# Tuning a nanobody against a Pseudomonas CZB domain-containing protein

An arginine on a loop was the most distinctive residue of this site, with much of the nanobody's CDR3 gathered around it. Acidic residues flanked it, and helices supplied a tyrosine and further charged side chains. The target was a CZB domain-containing protein from Pseudomonas, possibly represented here by a single domain.

Target sequence: MAQSFSRTTETAVEAMERLHRLAGNMRQGIESSSFRAGIELANLDELSLKFVVYNHVLDASRQQAPNLPDERECRFGRWYYGEANRGMHKQDHFRQIERPHIVVHEQGQQAIQAFSRQALDETLACLGRMEEANLEVMRIVAYVVQEQEAARSCNEFA

Starting nanobody: QVQLVESGGGLVQPGGSLRLSCAASGFIFSKRIMTWVRQAPGKGPEWIATIDSQGDTEYADSTKGRFTISRDNAKNTLYLQMTSLKPEDTALYYCARGYGKVVTEGSLKYRGPGTQVTVSS

Folding the sequences together gives this model.
Amino acid sequence: MAQSFSRTTETAVEAMERLHRLAGNMRQGIESSSFRAGIELANLDELSLKFVVYNHVLDASRQQAPNLPDERECRFGRWYYGEANRGMHKQDHFRQIERPHIVVHEQGQQAIQAFSRQALDETLACLGRMEEANLEVMRIVAYVVQEQEAARSCNEFA
Amino acid sequence: QVQLVESGGGLVQPGGSLRLSCAASGFIFSKRIMTWVRQAPGKGPEWIATIDSQGDTEYADSTKGRFTISRDNAKNTLYLQMTSLKPEDTALYYCARGYGKVVTEGSLKYRGPGTQVTVSS
């Protein structure tokens, strides 16, 4: 059961890695020209953080804990705190992304720490909170994208 | 517990040089992105330079060519070599963990107390 689940998870990680490579190539050509594409590509990078945590927890061998990036080290964080978005930090809903994004990284790290102590109930609780925070990031991101698209449509009709 | 402590600040004349240090503890320094930020009196924080775990660097336009960020992973120490200093470089300089061309209050949870640099004749 654990090995079959581990193989299924590894296949999902491989698929995400292929998507990340494709998204990375597209990012080189798009990021400076489209807010929607940039933010959605950054979200794909954030999802892979989650799968790094899951893959570590599901690995039957007790390998050294992975080095998870902080919220300012992941690609989403580098984008969020980058120069291109300086003006966006004046927008209320864009600022609201910061807290749940921090929580994703904190809970992911805490899950790894709890796992290294064999505290499996705590590990699952941290993963749950990480997932809830990730959903909140995705929800706010979708709202910000809609806001930006509405603003462009309004300017076009003016 | 994460600790970052800056040193090397002081009073210097225009055109002078200073080397700032930031001693890090409580985390694996070699695997983290490290950043210098400054804050002048009455102004918001300003990103200066960032160095990643691979040693790749980025610099703010205001200090590019005059300031050099570096790291010594064996000593868990971040450096900022400043040359050709100007009065407008007068600020509190602090190091932080993480990337951040945009500096928000919520985004620098791991930073030091800073070291004062004053450029005056």

Every structure and every effect on binding described here was computed rather than measured. Numbering runs sequentially along each chain and follows no antibody scheme.

At the start, that arginine, target R72, hydrogen-bonded with binder Y99, V102 and S107 in CDR3. Binder R32 in CDR1 formed salt bridges with target D70 and E73, while binder R97 and K109 in CDR3 paired with target D70 and E106, respectively. Each mutant was built on and compared with the baseline, the best design up to that point. All edits were in the binder.

## 1. G98Y

G98 in CDR3 only grazed target R72. Replacing it with tyrosine was predicted to be damaging, and the baseline stood. The mutant could not be placed reliably on the target, so its contacts were unknown. A large ring may not have fitted, or the loop may have needed glycine's backbone freedom.

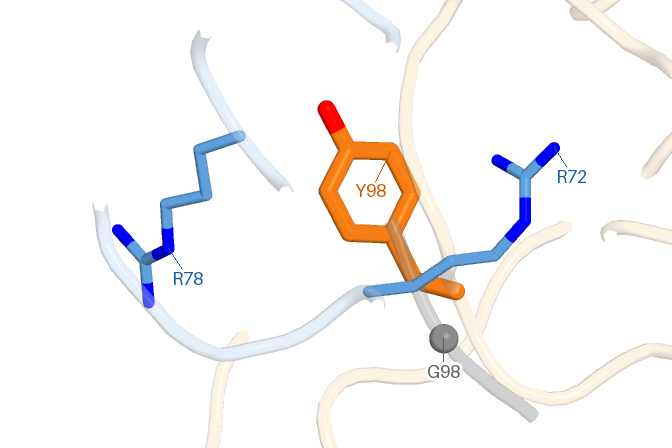
G98Y laid onto the earlier design's pose, with the old residue in gray, the new in orange, and target R72 and R78 in blue. In every panel, a dashed line is a polar contact in that particular model; a bond that most other predictions lack is treated as absent in the text.

## 2. S107D

S107 in CDR3 hydrogen-bonded to target R72 and E98 through its backbone, offered its hydroxyl to R72, and rested against target Y81. The aspartate mutant ranked worse and was dropped. No dependable pose emerged. Aspartate might seem a natural partner for R72, but nearby E98 may have repelled it.

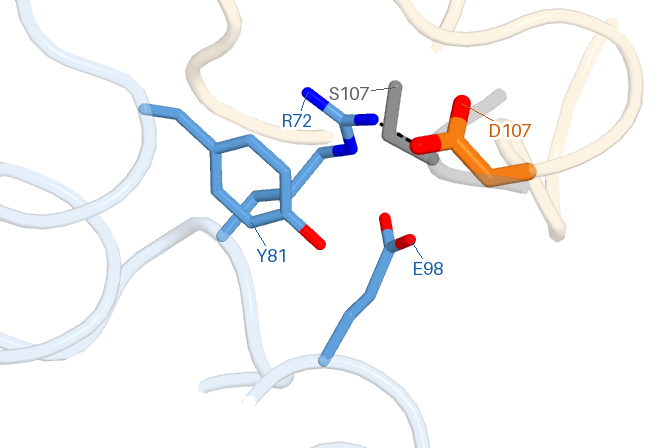
S107D with target R72, Y81 and E98.

## 3. Y99M+G100M+V103D

In CDR3, Y99 lay against target R72, R78 and Y81, its backbone hydrogen-bonding to R72. Binder G100 brushed R72 and Y81, and binder V103 brushed R72. The combination ranked worse and was discarded. Its placement was uncertain, and the possible costs of losing a ring, losing a glycine and adding a charge could not be separated.

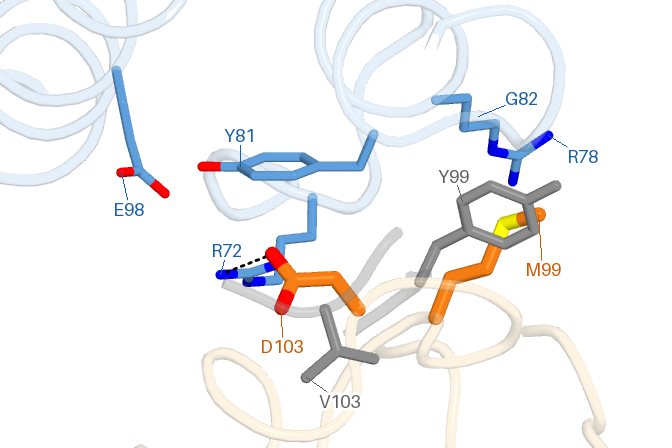
Y99M and V103D with target R72, R78, Y81, G82 and E98.

## 4. G98A

This edit added just a methyl group to G98, which lightly touched target R72. It was predicted to be damaging, so glycine stayed. Again there was no trustworthy pose. That even alanine fared poorly suggested a very tight space or a backbone shape best suited to glycine.

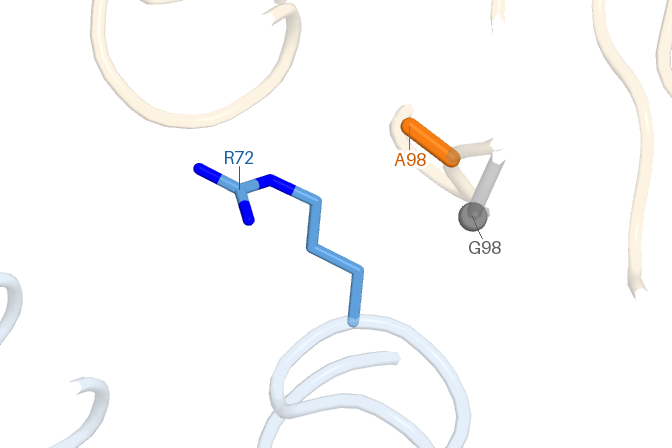
G98A beside target R72.

## 5. T104K

T104 in CDR3 hydrogen-bonded to target E98. With lysine there, the design ranked worse and was set aside. The modelled complex was too uncertain to interpret. Lysine can pair with glutamate, but its long chain may have been a poor substitute for a short-range hydroxyl contact.

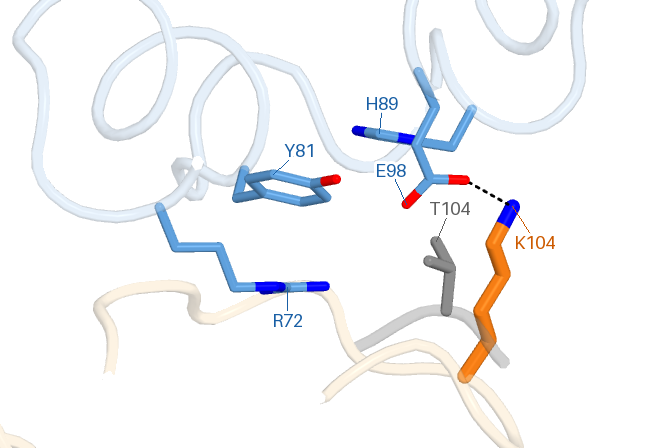
T104K among target R72, Y81, H89 and E98.

## 6. K109R

K109 in CDR3 formed a salt bridge with target E106. Arginine was predicted to be advantageous, and this mutant became the baseline. R109 bridged to target E71 instead and lay against target I102 and E106, although binder R32 lost its bridge to target D70. The longer reach and broad guanidinium group probably helped it span loop and helix.

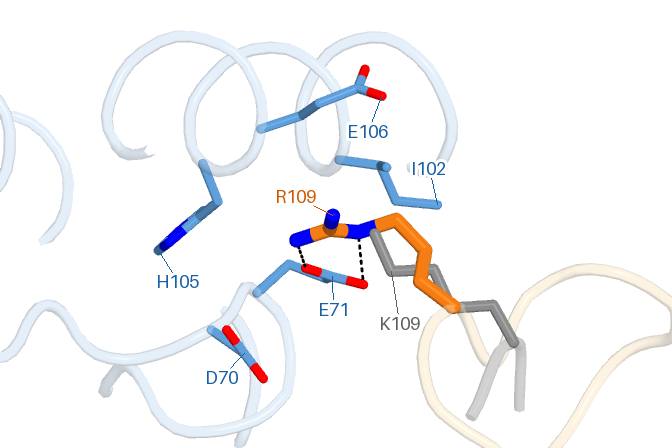
K109R with target D70, E71, I102, H105 and E106.

## 7. Y99L

In the new baseline, Y99 contacted target R72, R78, Y81 and G82 and kept its backbone bonds to R72. Leucine ranked worse and was not kept. No reliable pose was available, but a flat aromatic ring may have suited these arginine and tyrosine neighbours better than a branched aliphatic chain.

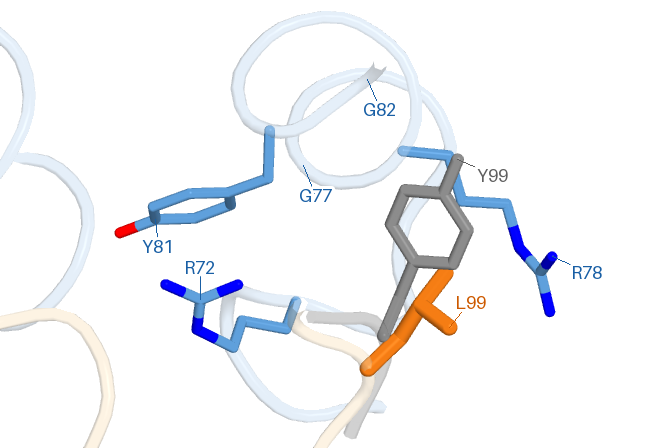
Y99L with target R72, G77, R78, Y81 and G82.

## 8. R97S+Y99L+Y110F

Within CDR3, R97 formed a salt bridge with target D70, Y110 leaned on the same aspartate, and Y99 sat among target R72, R78, Y81 and G82. This mutant ranked far worse, leaving the baseline unchanged. It had no convincing pose. The drop exceeded that for Y99L alone, hinting at an added cost around D70 that could not be assigned to either of the other edits individually.

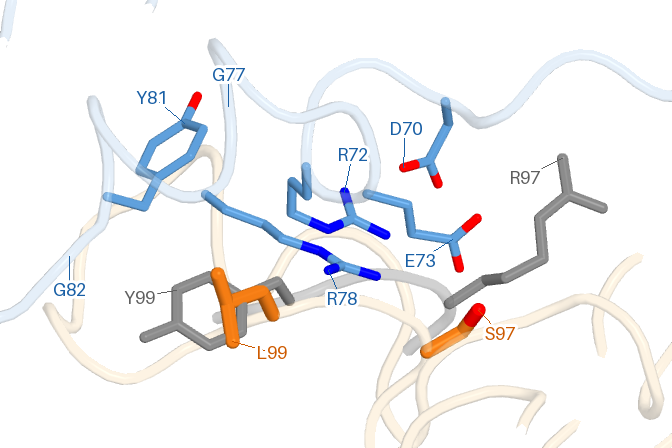
R97S and Y99L with target residues including D70, R72, R78 and Y81.

## 9. R32T

R32 in CDR1 hydrogen-bonded to target N67 and the backbone of target L68, and paired with target E73. Threonine was predicted to be damaging, and arginine remained. T32 merely rested against E73, and binder L108 lost contact with target R72. A short, neutral side chain apparently could not replace arginine's polar network.

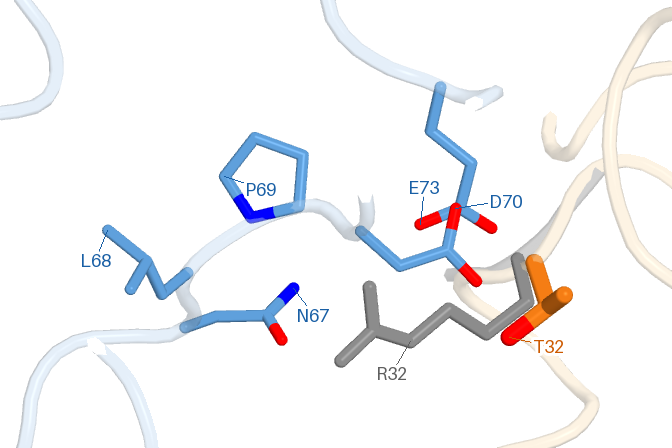
R32T with target N67, L68, P69, D70 and E73.

## 10. L108F

L108 in CDR3 lay against target R72. The phenylalanine mutant ranked better and became the baseline, with K109R carried along. F108 still contacted R72, plausibly because an aromatic face suits a guanidinium group. Elsewhere, binder R32 regained its bridge to target D70 and binder T104 settled against target Y81 and E98. Binder S107 lost its side-chain bond to R72, and binder R109 left target I102. The benefit may therefore have been partly indirect.

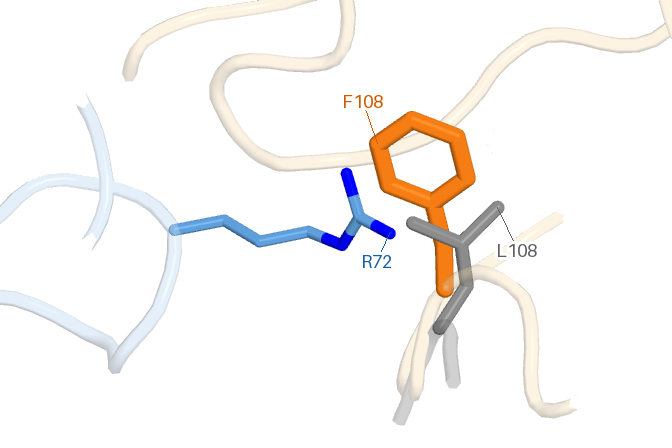
L108F beside target R72.

## 11. G98D

G98 now made only glancing contact with target R72 and E73. Aspartate was predicted to be severely damaging and was rejected. No pose could be trusted. Beyond the apparent need for glycine, a negative charge near target D70 and E73 may have added repulsion.

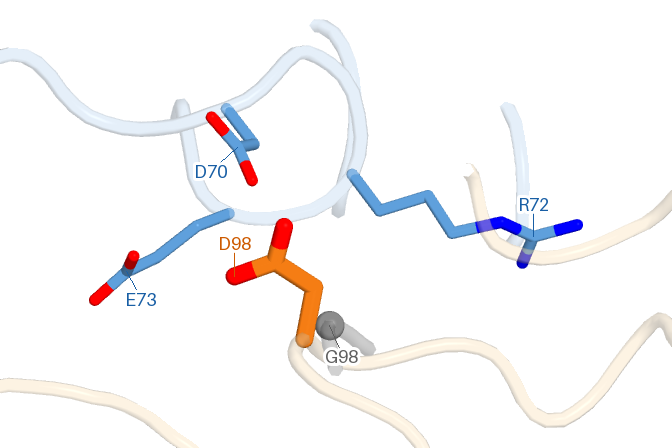
G98D with target D70, R72 and E73.

## 12. K31N

K31 in CDR1 scarcely reached target N67 and E73. Asparagine was predicted to be tolerated, ranking about the same, so the baseline kept lysine. N31 made a hydrogen bond to N67. Such a bond at the edge of an interface may gain little, because water offers similar partners.

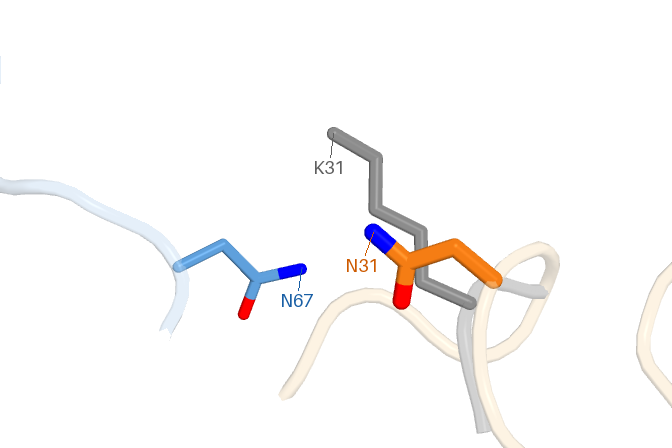
K31N beside target N67.

## 13. R97K

R97 paired with target D70, and this edit preserved its positive charge. The mutant ranked worse and was not adopted. K97 still bridged to D70, but binder R32 and R109 lost their bridges to it, while binder K101 gained a backbone bond with target Y81. Arginine's shape seemed to help organize the cluster around D70 in a way that charge alone did not.

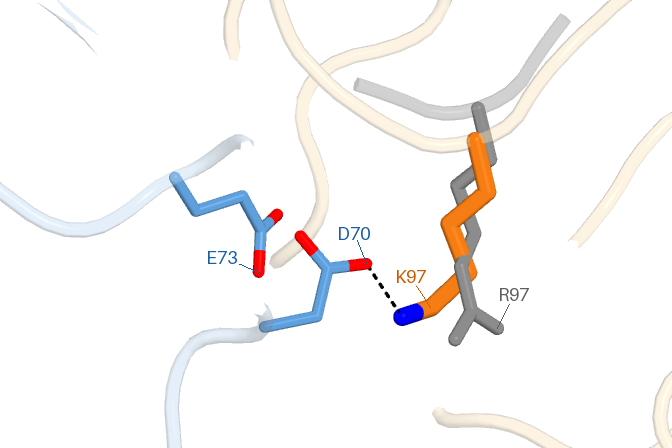
R97K with target D70 and E73.

## 14. I33W

I33 in CDR1 touched target E73 and hydrogen-bonded to it through the backbone. Tryptophan ranked about level with the baseline, which was retained. W33 preserved those contacts and also reached target R78. Binder R32 added packing against target D70 and binder K101 a backbone bond with target Y81, but binder T104 lost its packing against target Y81 and E98. Gains and losses may have cancelled.

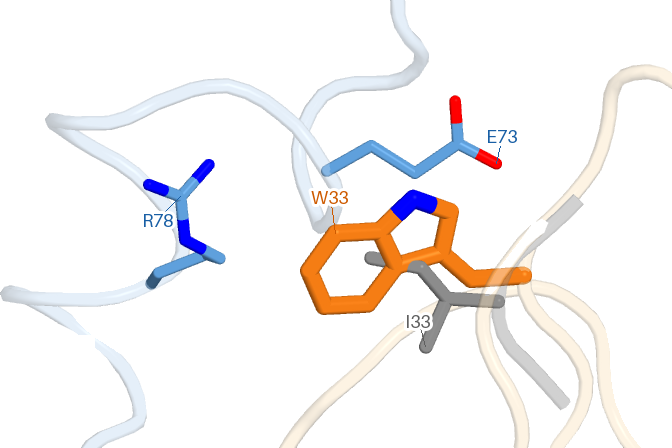
I33W with target E73 and R78.

## 15. K31N+I33W+K101P

K31 skimmed target N67 and E73, I33 contacted E73, and the backbone of K101 in CDR3 hydrogen-bonded to target R86. Together the edits were predicted to be advantageous, and all entered the baseline.

N31 rested on N67, W33 reached target R78, and P101 lay against target G82 and E83 while keeping the bond to R86. Binder R109 regained target I102, and binder Y99 lost its packing with target Y81. Proline may have stiffened CDR3 in a suitable shape. The CDR1 edits had each been neutral alone, but K101P was not tested by itself, so a joint effect remained possible.

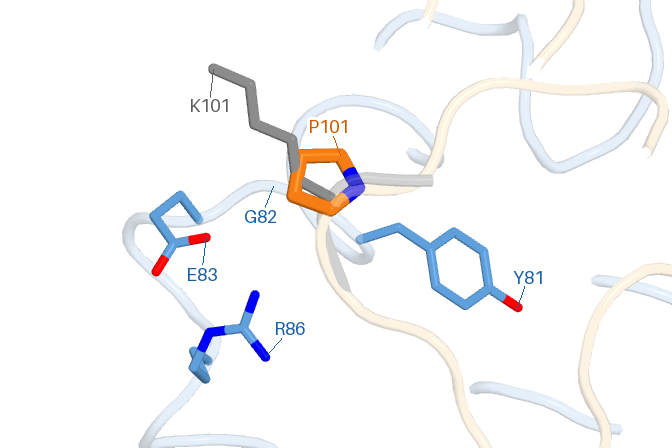
K101P with target Y81, G82, E83 and R86.

## 16. N31K+W33I+F108L

These edits restored the starting residues where N31 met target N67, W33 met target E73 and R78, and F108 met target R72. The mutant ranked worse, and the baseline held. K31 made only faint contact, I33 fell short of R78, and L108 still touched R72. Binder T104 lost target Y81, although binder Y99, S107 and R109 gained contacts with target R72, Y81 and E106, respectively. At least one of the replaced residues evidently helped alongside P101, and the earlier single edit made F108 a plausible candidate.

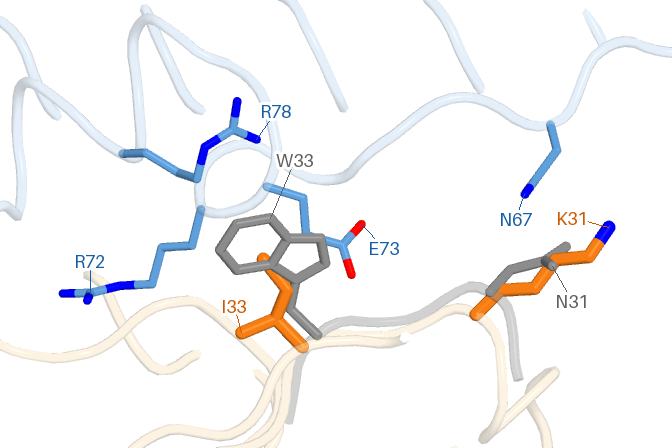
N31K and W33I with target N67, R72, E73 and R78.

## 17. R109Y

Binder R109 formed salt bridges with target D70 and E71, lay along target E71, I102 and E106, and hydrogen-bonded to target Q109. Tyrosine was predicted to be damaging and was not carried forward. Y109 offered only a hydrogen bond to E106. Given the earlier comparison with lysine, this position seemed to reward both positive charge and arginine's reach.

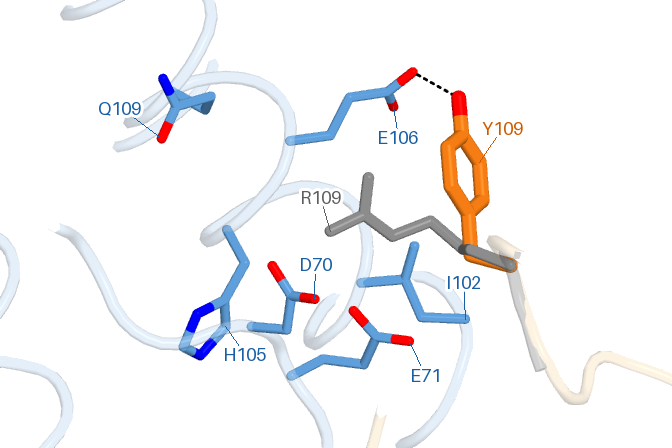
R109Y with target D70, E71, I102, H105, E106 and Q109.

## 18. R97L

R97 was still paired with target D70. Changing it to leucine ranked worse, so arginine stayed. L97 touched D70 without a salt bridge. Binder R32 gained packing against target E73 but lost its bonds to target N67, L68 and D70. As with lysine, the disturbance spread to CDR1, suggesting that R97 supported a shared network.

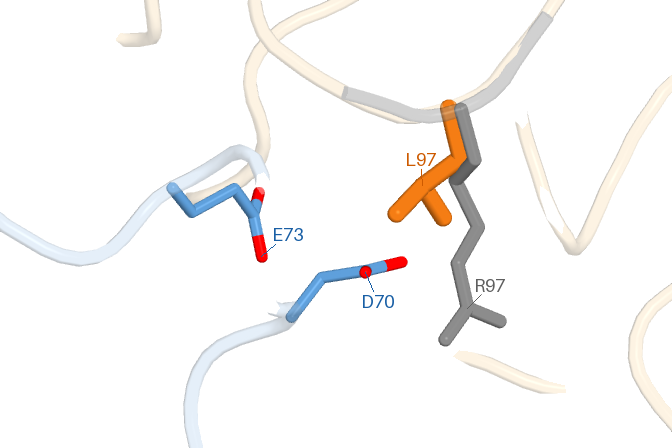
R97L with target D70 and E73.

## The best design and what the target wanted

The best design was mutant 15, which carried K31N+I33W+K101P+L108F+K109R. It ranked far better than the starting nanobody, and its interface was predicted with confidence.

Final nanobody: QVQLVESGGGLVQPGGSLRLSCAASGFIFSNRWMTWVRQAPGKGPEWIATIDSQGDTEYADSTKGRFTISRDNAKNTLYLQMTSLKPEDTALYYCARGYGPVVTEGSFRYRGPGTQVTVSS

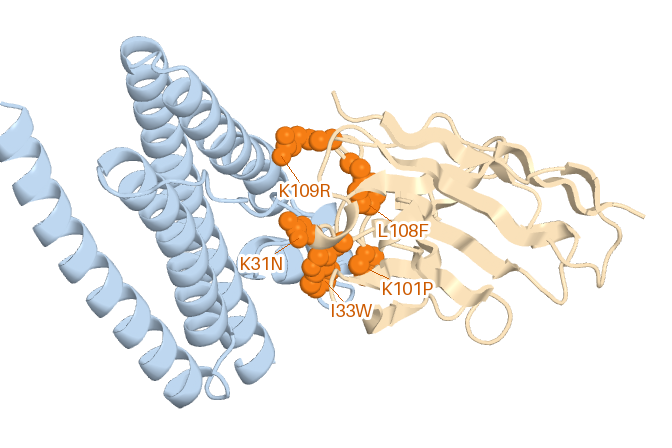
The whole final complex, with the target in pale blue, the binder in pale orange and side chains that differ from the start as orange spheres.

The predictions favored arginines at binder positions 32, 97 and 109, facing the target's acidic D70, E71 and E73. Around target R72 and R78 they favored aromatic side chains, namely binder F108 and Y99. Backbone hydrogen bonds from binder Y99 and V102 held R72, V102 also nestled against target Y81, R86 and H89, and the short, polar T104 of the binder met target E98. Binder N31, W33 and P101 were favored as a group.

The predictions argued against replacing any of those arginines, even with lysine at position 97, and against leucine at 99, lysine at 104 or aspartate at 107. Every replacement tried for binder G98 ranked worse, the acidic one most of all. Overall, the favored binder met the acidic loop with arginines, laid aromatic rings against the target's arginines, and kept glycine at position 98.